Biochemist: The target is a Eucalyptus protein with a bifunctional inhibitor/plant lipid transfer protein/seed storage helical domain: MTRKGPSPLVTSLLVTALILSSQLAPRVEAVCDASRLLPCLPAFGSPYVQPTAECCGRLKEQQPCLCDFMKDPRYRKYVDSPRAKEILQTCQIPYPRC

The starting binder is an antibody Fv: VH: EVQLQQSGPELVKPGASVKMSCKASGYTFTVLIMHWNKQSHGKSLEWIGYIVPYYGQTGYNHKFKGKATLTVDKSSSTAYMDVRTLTSEDSAVYYCGRWDIFDDDYWGQGTTLTVSS VL: DVLMTQTPLSLPVSLGDQASISCRSSQTLLDKYGNNNLEWYLQKPGQSPKLLIYKASNRVSGVPDRFSGSGSGTDFTLKISRVEAEDLGVYYCFQSLQIPFTFGGGTKLEIK

Computed backbone of the complex, before any changes:
């Protein structure tokens, strides 16, 4: 399915196959990993704890996934909250429009 | 089942130090903040400070700065409090507590410290 | 430091009575999110404190609905509509807005 160093024709077919594969069986776990945000849990759970540089870096890394986390019941209480908005603001990350 | 198991009672002399422990189980120790409180016999509680086990970061009540030191051992899921230069004013029950705005509070059973000459 | 003043210090009751405990803070406990950072704890003899009410008015799961918290800013009240024997002990208010976090002096709920 994936190939390295191919001709332009083979590269085009691989790109097409990857697009079709993602539409047929999207893998949120392959793109998004909420465990990467573990450094932020102290700040989410405790307003007197400010997010660290590590936490902010992990939020920037996972920024494309924030809407998915906000829809997931396991993570929604952490990321869809007024505290989460403040943490994102402190980290200079736009609050996602979902 | 979340449990915070504290070390047993301590009887110590003035001027000594004591290190008490709080072993956590039933949750991921590293990701939630541990708090410590003091209760002198028949009196209200005083908040001592917190520790963030993931980072080792602490915040102290100014009344306990220099008196109490909070540490963790992540490999054993254990929080520690060292209380130095003991006087009779340090005689109390000491509680560890896991506090979070999203979960219930959990408190250890308490460690009784008696400082007696 | 935020001073937390509870009244009364002792509250003798008969079983079935209504009880009311007041807590005043020296500074507002209302945060920028609109929450009052005031908790109520019950400590029964020989036990560690147990959280009853958080953010002034929210009962912890499993706490009977005869317990209610109210108030905002600097003035807060815990009410028990019908006191039962299991409710006896010392009640503490606690502020979690500003370090150092502080407890009230306690109110002992006891049988007259």

Where do they meet?

Structural biologist: The site covers the target's helical residues between Leu38 and Gly45, a loop carrying Tyr48, Val49 and Thr52, and further helical positions including Glu54, Lys77, Tyr78 and Glu86. Antibody residues take H: or L: for heavy or light chain, numbered sequentially along each; target residues have no prefix. All structures and mutation effects here are computed, not measured.

Biochemist: H:Tyr50 rests against Tyr48 and Val49. In the model, does H:Tyr50Asn tighten or loosen the complex?

Structural biologist: It loosens the modelled complex greatly, so the starting design remains our baseline. The antibody can no longer be placed reliably. A short, polar asparagine probably cannot replace the broad ring lying against the target's loop.

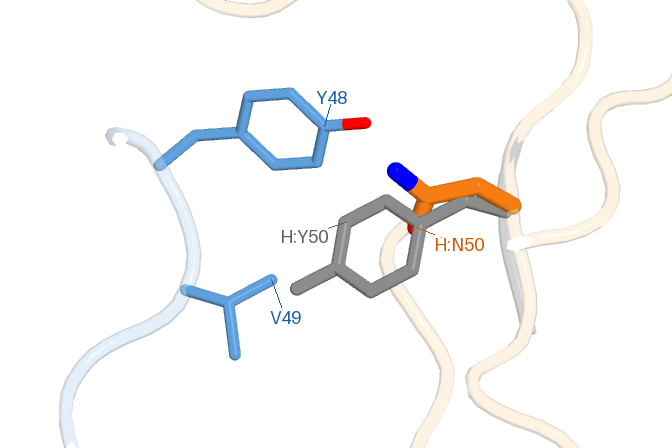
H:Tyr50Asn laid onto the earlier pose, with the old side chain gray, the new one orange, and target residues Tyr48 and Val49 blue. Throughout, dashed lines are the polar contacts of just the one model drawn; a bond that most other predictions lack is treated as absent in the text.

Biochemist: H:Ile33 touches Pro42, Tyr48 and Val49. Can I order H:Ile33Gln without worrying about losing binding?

Structural biologist: No, predicted binding drops sharply, and no dependable pose emerges. Glutamine may put a polar amide among largely nonpolar neighbours, giving up water without finding good hydrogen-bond partners.

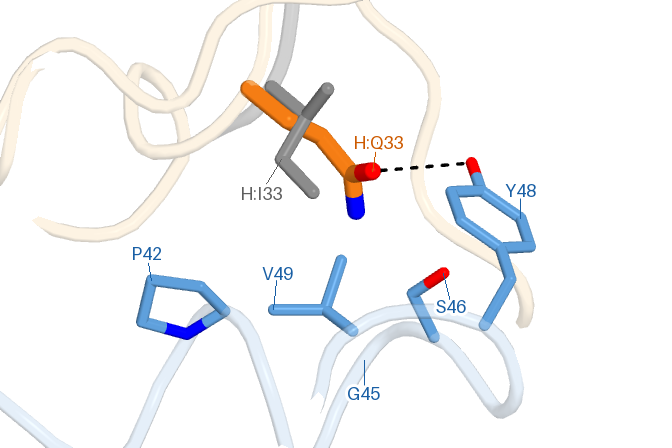
H:Ile33Gln with target residues Pro42, Tyr48 and Val49.

Biochemist: I only have budget for improvements. Does H:Val31Gly with H:Trp99His qualify?

Structural biologist: H:Val31 sits against Leu38 and Leu41, while H:Trp99 has no consistent target contact. The pair qualifies: predicted binding goes up, and this becomes the baseline. H:Gly31 only grazes the helix, H:His99 still has no steady partner, and H:Thr28 now meets Leu38. Removing the valine may let the antibody loop settle differently, but neither mutation can be credited alone.

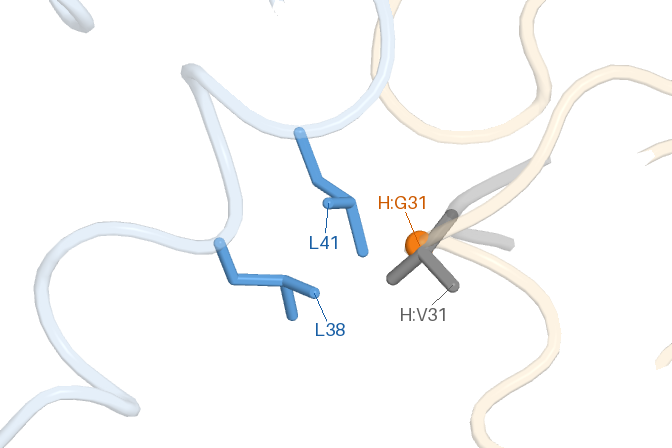
H:Val31Gly with target residues Leu38 and Leu41.

Biochemist: H:Gly56 makes no lasting contact with the target. What does H:Gly56Val do to the strength of the complex?

Structural biologist: It weakens it in the prediction. The valine finds no partner either. Elsewhere, H:His35 gains packing with Tyr48 and H:Ile101 a backbone hydrogen bond to Gly45, while H:Thr28 loses Leu38 and L:Tyr33 loses Arg83. The cause looks indirect; perhaps glycine permits a loop shape that valine resists.

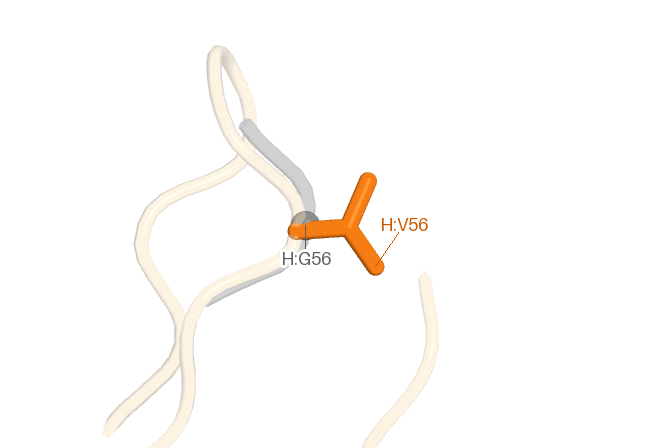
H:Gly56Val, with no target residue near enough to draw.

Biochemist: H:Phe102 lies against Lys77 and Tyr78, and L:Phe101 against Tyr48. Is H:Phe102Ile with L:Phe101Tyr a gain-of-affinity design?

Structural biologist: No, it reduces predicted affinity. Both positions keep their partners, and new contacts include H:Ile102 with Phe44. However, H:Ile33 leaves Pro42 and Tyr48, and H:His35 loses its hydrogen bond to Tyr48. The added hydroxyl might disturb the fit around Tyr48, though this design cannot separate the two mutations.

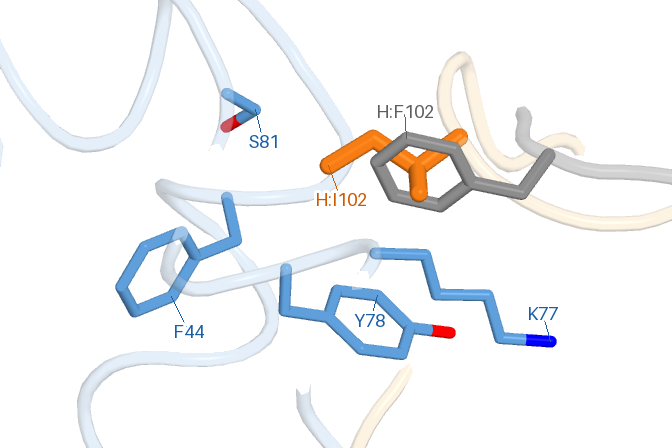
H:Phe102Ile with target residues Phe44, Lys77 and Tyr78.

Biochemist: In the baseline, H:Ile33 contacts Pro42 and Tyr48, and H:Asp100 just brushes Tyr78. Does H:Ile33Phe with H:Asp100Gly tighten or loosen the modelled complex?

Structural biologist: It loosens it severely, leaving the predicted placement uncertain. Phenylalanine may be too bulky beside Pro42, and glycine may make the third heavy-chain binding loop too flexible. Either or both could be responsible.

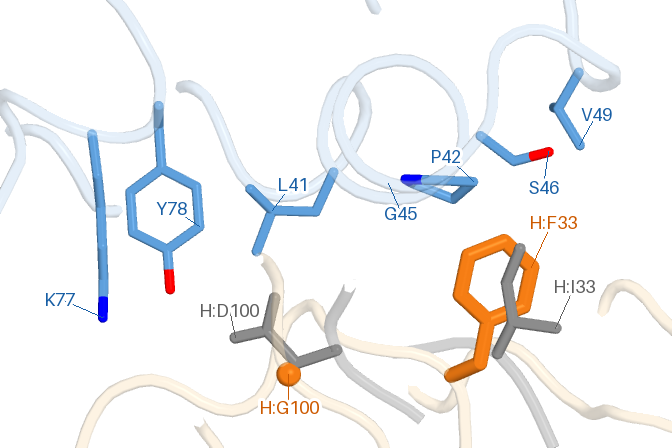
H:Ile33Phe and H:Asp100Gly with target residues including Pro42, Gly45 and Tyr78.

Biochemist: With H:Ile33 still against Pro42 and Tyr48, can I safely order H:Ile33Val?

Structural biologist: Yes, binding is expected to improve, and the mutation joins the baseline. Valine touches Pro42, Ser46, Tyr48 and Val49 only lightly, but H:His35 gains packing against Tyr48, and H:Ile101 meets Pro47 and forms a backbone-to-backbone hydrogen bond with Gly45. Trimming one carbon while staying nonpolar plausibly lets the neighbours seat better.

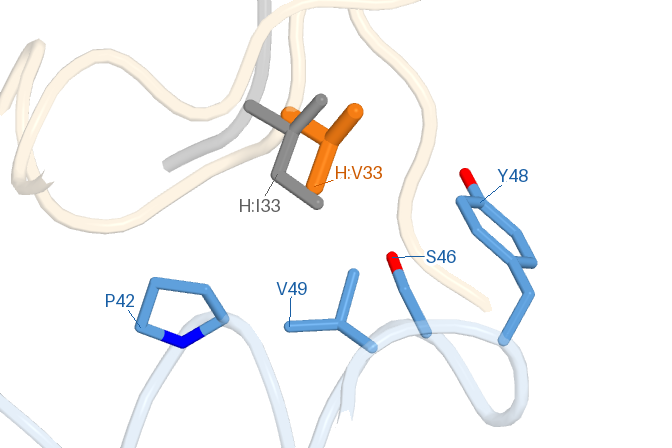
H:Ile33Val with target residues Pro42, Ser46, Tyr48 and Val49.

Biochemist: H:Asp100 now rests on Gly45. Does H:Asp100Asn earn a place in my budget?

Structural biologist: It does; computed binding rises, and we carry it forward in the baseline. Asparagine rests on Gly45 too, so the contacts don't explain the gain. One possibility is that a neutral amide is easier to shield from water than a similarly sized carboxylate.

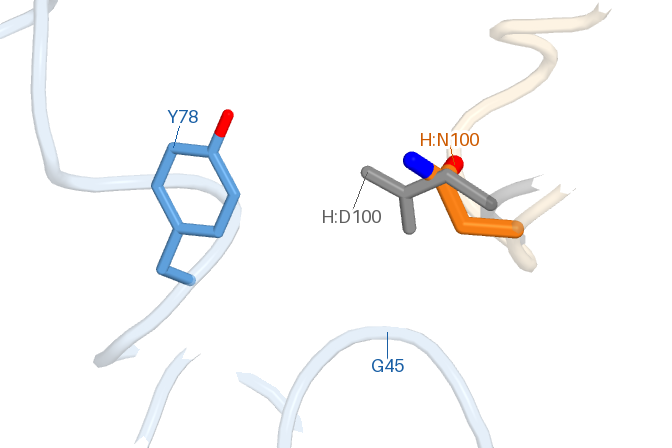
H:Asp100Asn with target residues Gly45 and Tyr78.

Biochemist: What does H:Tyr55Arg do to the strength of the complex?

Structural biologist: H:Tyr55 lies against Pro39 and Thr52, hydrogen-bonding to Thr52 and the Pro39 backbone. The mutation weakens the predicted complex. Arginine trades those contacts for a salt bridge to Glu54, which apparently cannot make up for a ring that both packs and hydrogen-bonds.

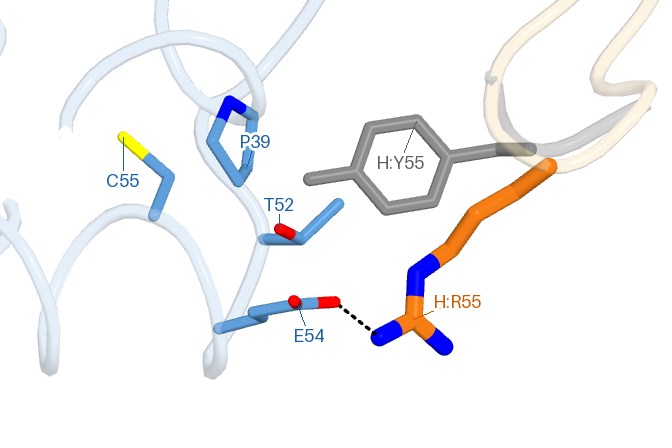
H:Tyr55Arg with target residues Pro39, Thr52 and Glu54.

Biochemist: L:Phe101 presses against Tyr48. Is L:Phe101Leu a gain-of-affinity mutation?

Structural biologist: No, predicted affinity falls steeply. Leucine still reaches Tyr48, but the salt bridge between L:Lys32 and Glu86 disappears. Being hydrophobic seems insufficient here; the exact shape of phenylalanine may help position the light chain, which would also fit the earlier tyrosine design.

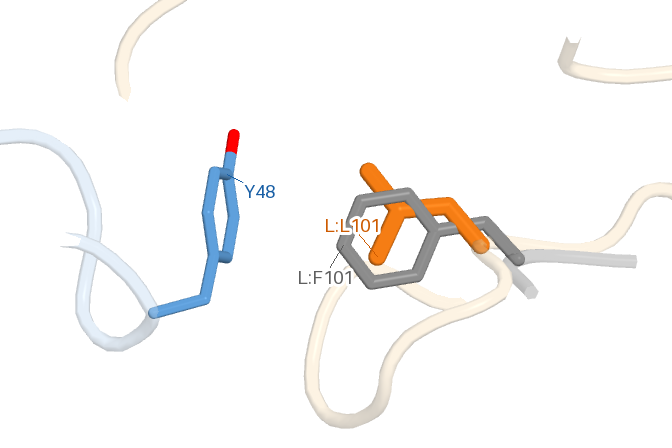
L:Phe101Leu with target residue Tyr48.

Biochemist: Take that salt bridge from L:Lys32 to Glu86. Does L:Lys32Gly tighten or loosen the complex in the model?

Structural biologist: It loosens the modelled complex. Glycine makes no stable target contact, and the lost charge pairing is the likeliest reason.

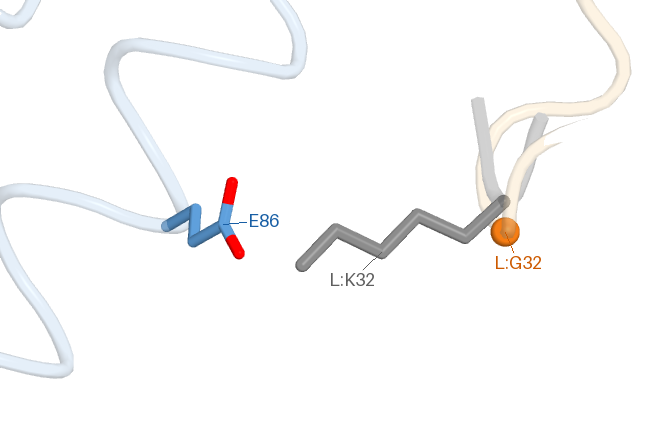
L:Lys32Gly with target residue Glu86.

Biochemist: H:Gln57 skims Val49 and Thr52, and L:Asn37 has no regular target partner. Can I order H:Gln57Arg with L:Asn37Leu without risking binding?

Structural biologist: No, binding is predicted to drop. The arginine skims Gln50 and Thr52, and the leucine meets Pro47, but the pose shifts and L:Ile99 loses Tyr48. That displacement may cost more than the new contact offers, though I can't assign it to either mutation.

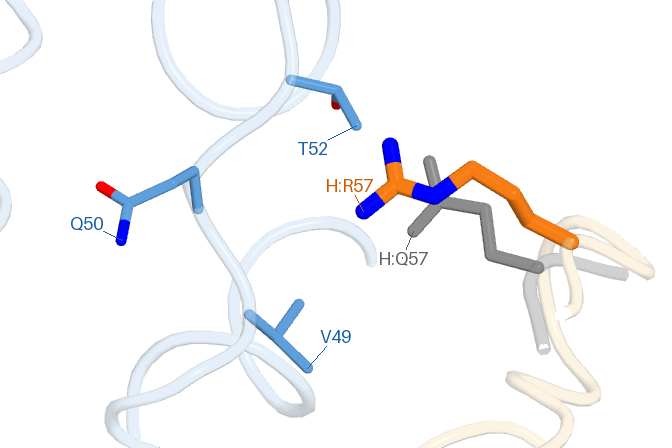
H:Gln57Arg with target residues Val49, Gln50 and Thr52.

Biochemist: H:His35 both packs against Tyr48 and hydrogen-bonds to it. If I only pay for improvements, does H:His35Tyr qualify?

Structural biologist: It doesn't; predicted binding goes down. Tyrosine keeps a hydrogen bond to Tyr48 but loses the packing. The smaller histidine ring probably sits at a distance that allows both.

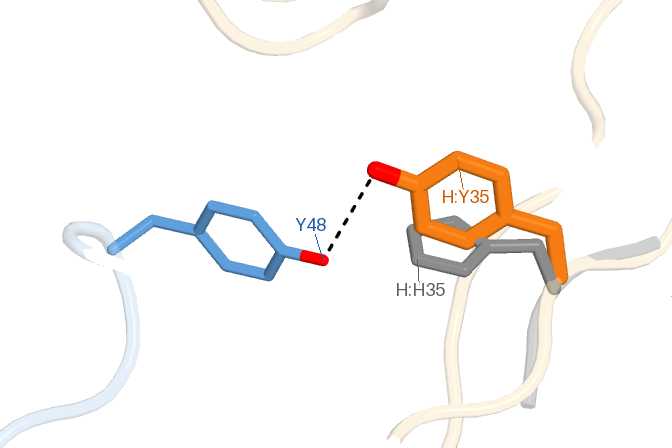
H:His35Tyr with target residue Tyr48.

Biochemist: H:Phe102 now spans Phe44, Gly45, Lys77 and Tyr78. What does H:Phe102Val do to the strength of the complex?

Structural biologist: Nothing notable in the prediction, so the baseline keeps phenylalanine. Valine retains only Lys77 and Tyr78, while H:Asp103 gains a salt bridge to Lys77 and a hydrogen bond to Tyr78. Those polar contacts may offset the lost packing.

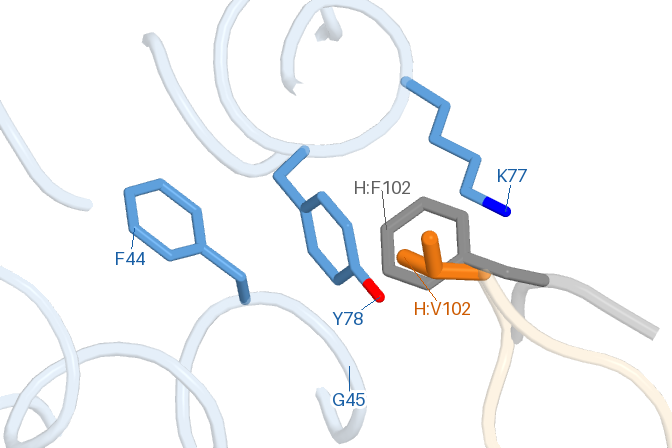
H:Phe102Val with target residues Phe44, Gly45, Lys77 and Tyr78.

Biochemist: H:Tyr55 still has its packing and hydrogen bonds with Pro39 and Thr52. Is H:Tyr55Gly a gain-of-affinity mutation?

Structural biologist: No, it lowers computed affinity. Glycine has no hold on the target, and neighbouring H:Tyr54 loses Leu38. Together with the arginine design, this suggests that the tyrosine anchors this edge of the site.

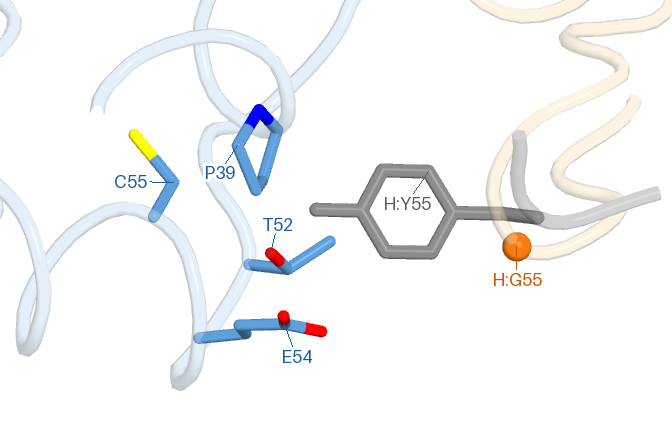
H:Tyr55Gly with target residues Pro39, Thr52 and Glu54.

Biochemist: Which design comes out best overall?

Structural biologist: The one carrying H:Val31Gly, H:Ile33Val, H:Trp99His and H:Asp100Asn. It is predicted to bind far better than the start, although its modelled interface is only moderately confident. Its sequence is: VH: EVQLQQSGPELVKPGASVKMSCKASGYTFTGLVMHWNKQSHGKSLEWIGYIVPYYGQTGYNHKFKGKATLTVDKSSSTAYMDVRTLTSEDSAVYYCGRHNIFDDDYWGQGTTLTVSS VL: DVLMTQTPLSLPVSLGDQASISCRSSQTLLDKYGNNNLEWYLQKPGQSPKLLIYKASNRVSGVPDRFSGSGSGTDFTLKISRVEAEDLGVYYCFQSLQIPFTFGGGTKLEIK

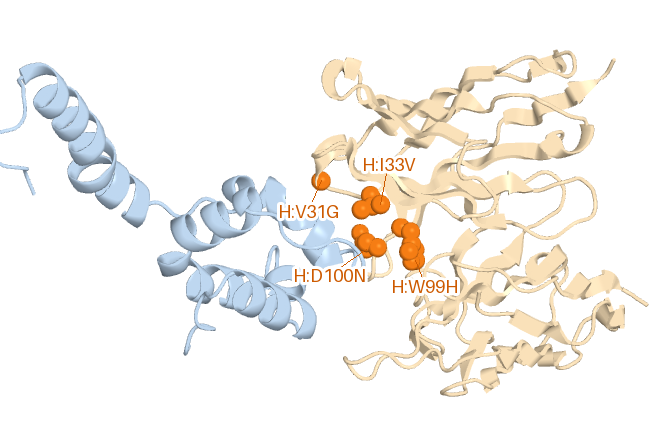
The whole final complex, with the target pale blue, the binder pale orange, and side chains that differ from the start as orange spheres.

Biochemist: So what does this target want from a binder?

Structural biologist: The predictions favor a close fit around Tyr48, supplied by the rings of H:Tyr50 and L:Phe101, nonpolar L:Ile99 and hydrogen-bonding H:His35. Around that centre, they favor tyrosine at H:55 for Pro39 and Thr52, a positive side chain at L:32 for Glu86, and a backbone hydrogen bond from H:Ile101 to Gly45.

Along the stretch from Leu38 to Gly45, they prefer modest, uncharged residues: valine at H:33, asparagine at H:100, and glycine at H:31, whose support comes only in combination with histidine at H:99. H:102 accepts either phenylalanine or valine.

They argue against glutamine, and possibly bulk, at H:33, against valine in place of H:Gly56, against swapping the rings around Tyr48, and against trading the packing and hydrogen bonds of H:Tyr55 for a salt bridge.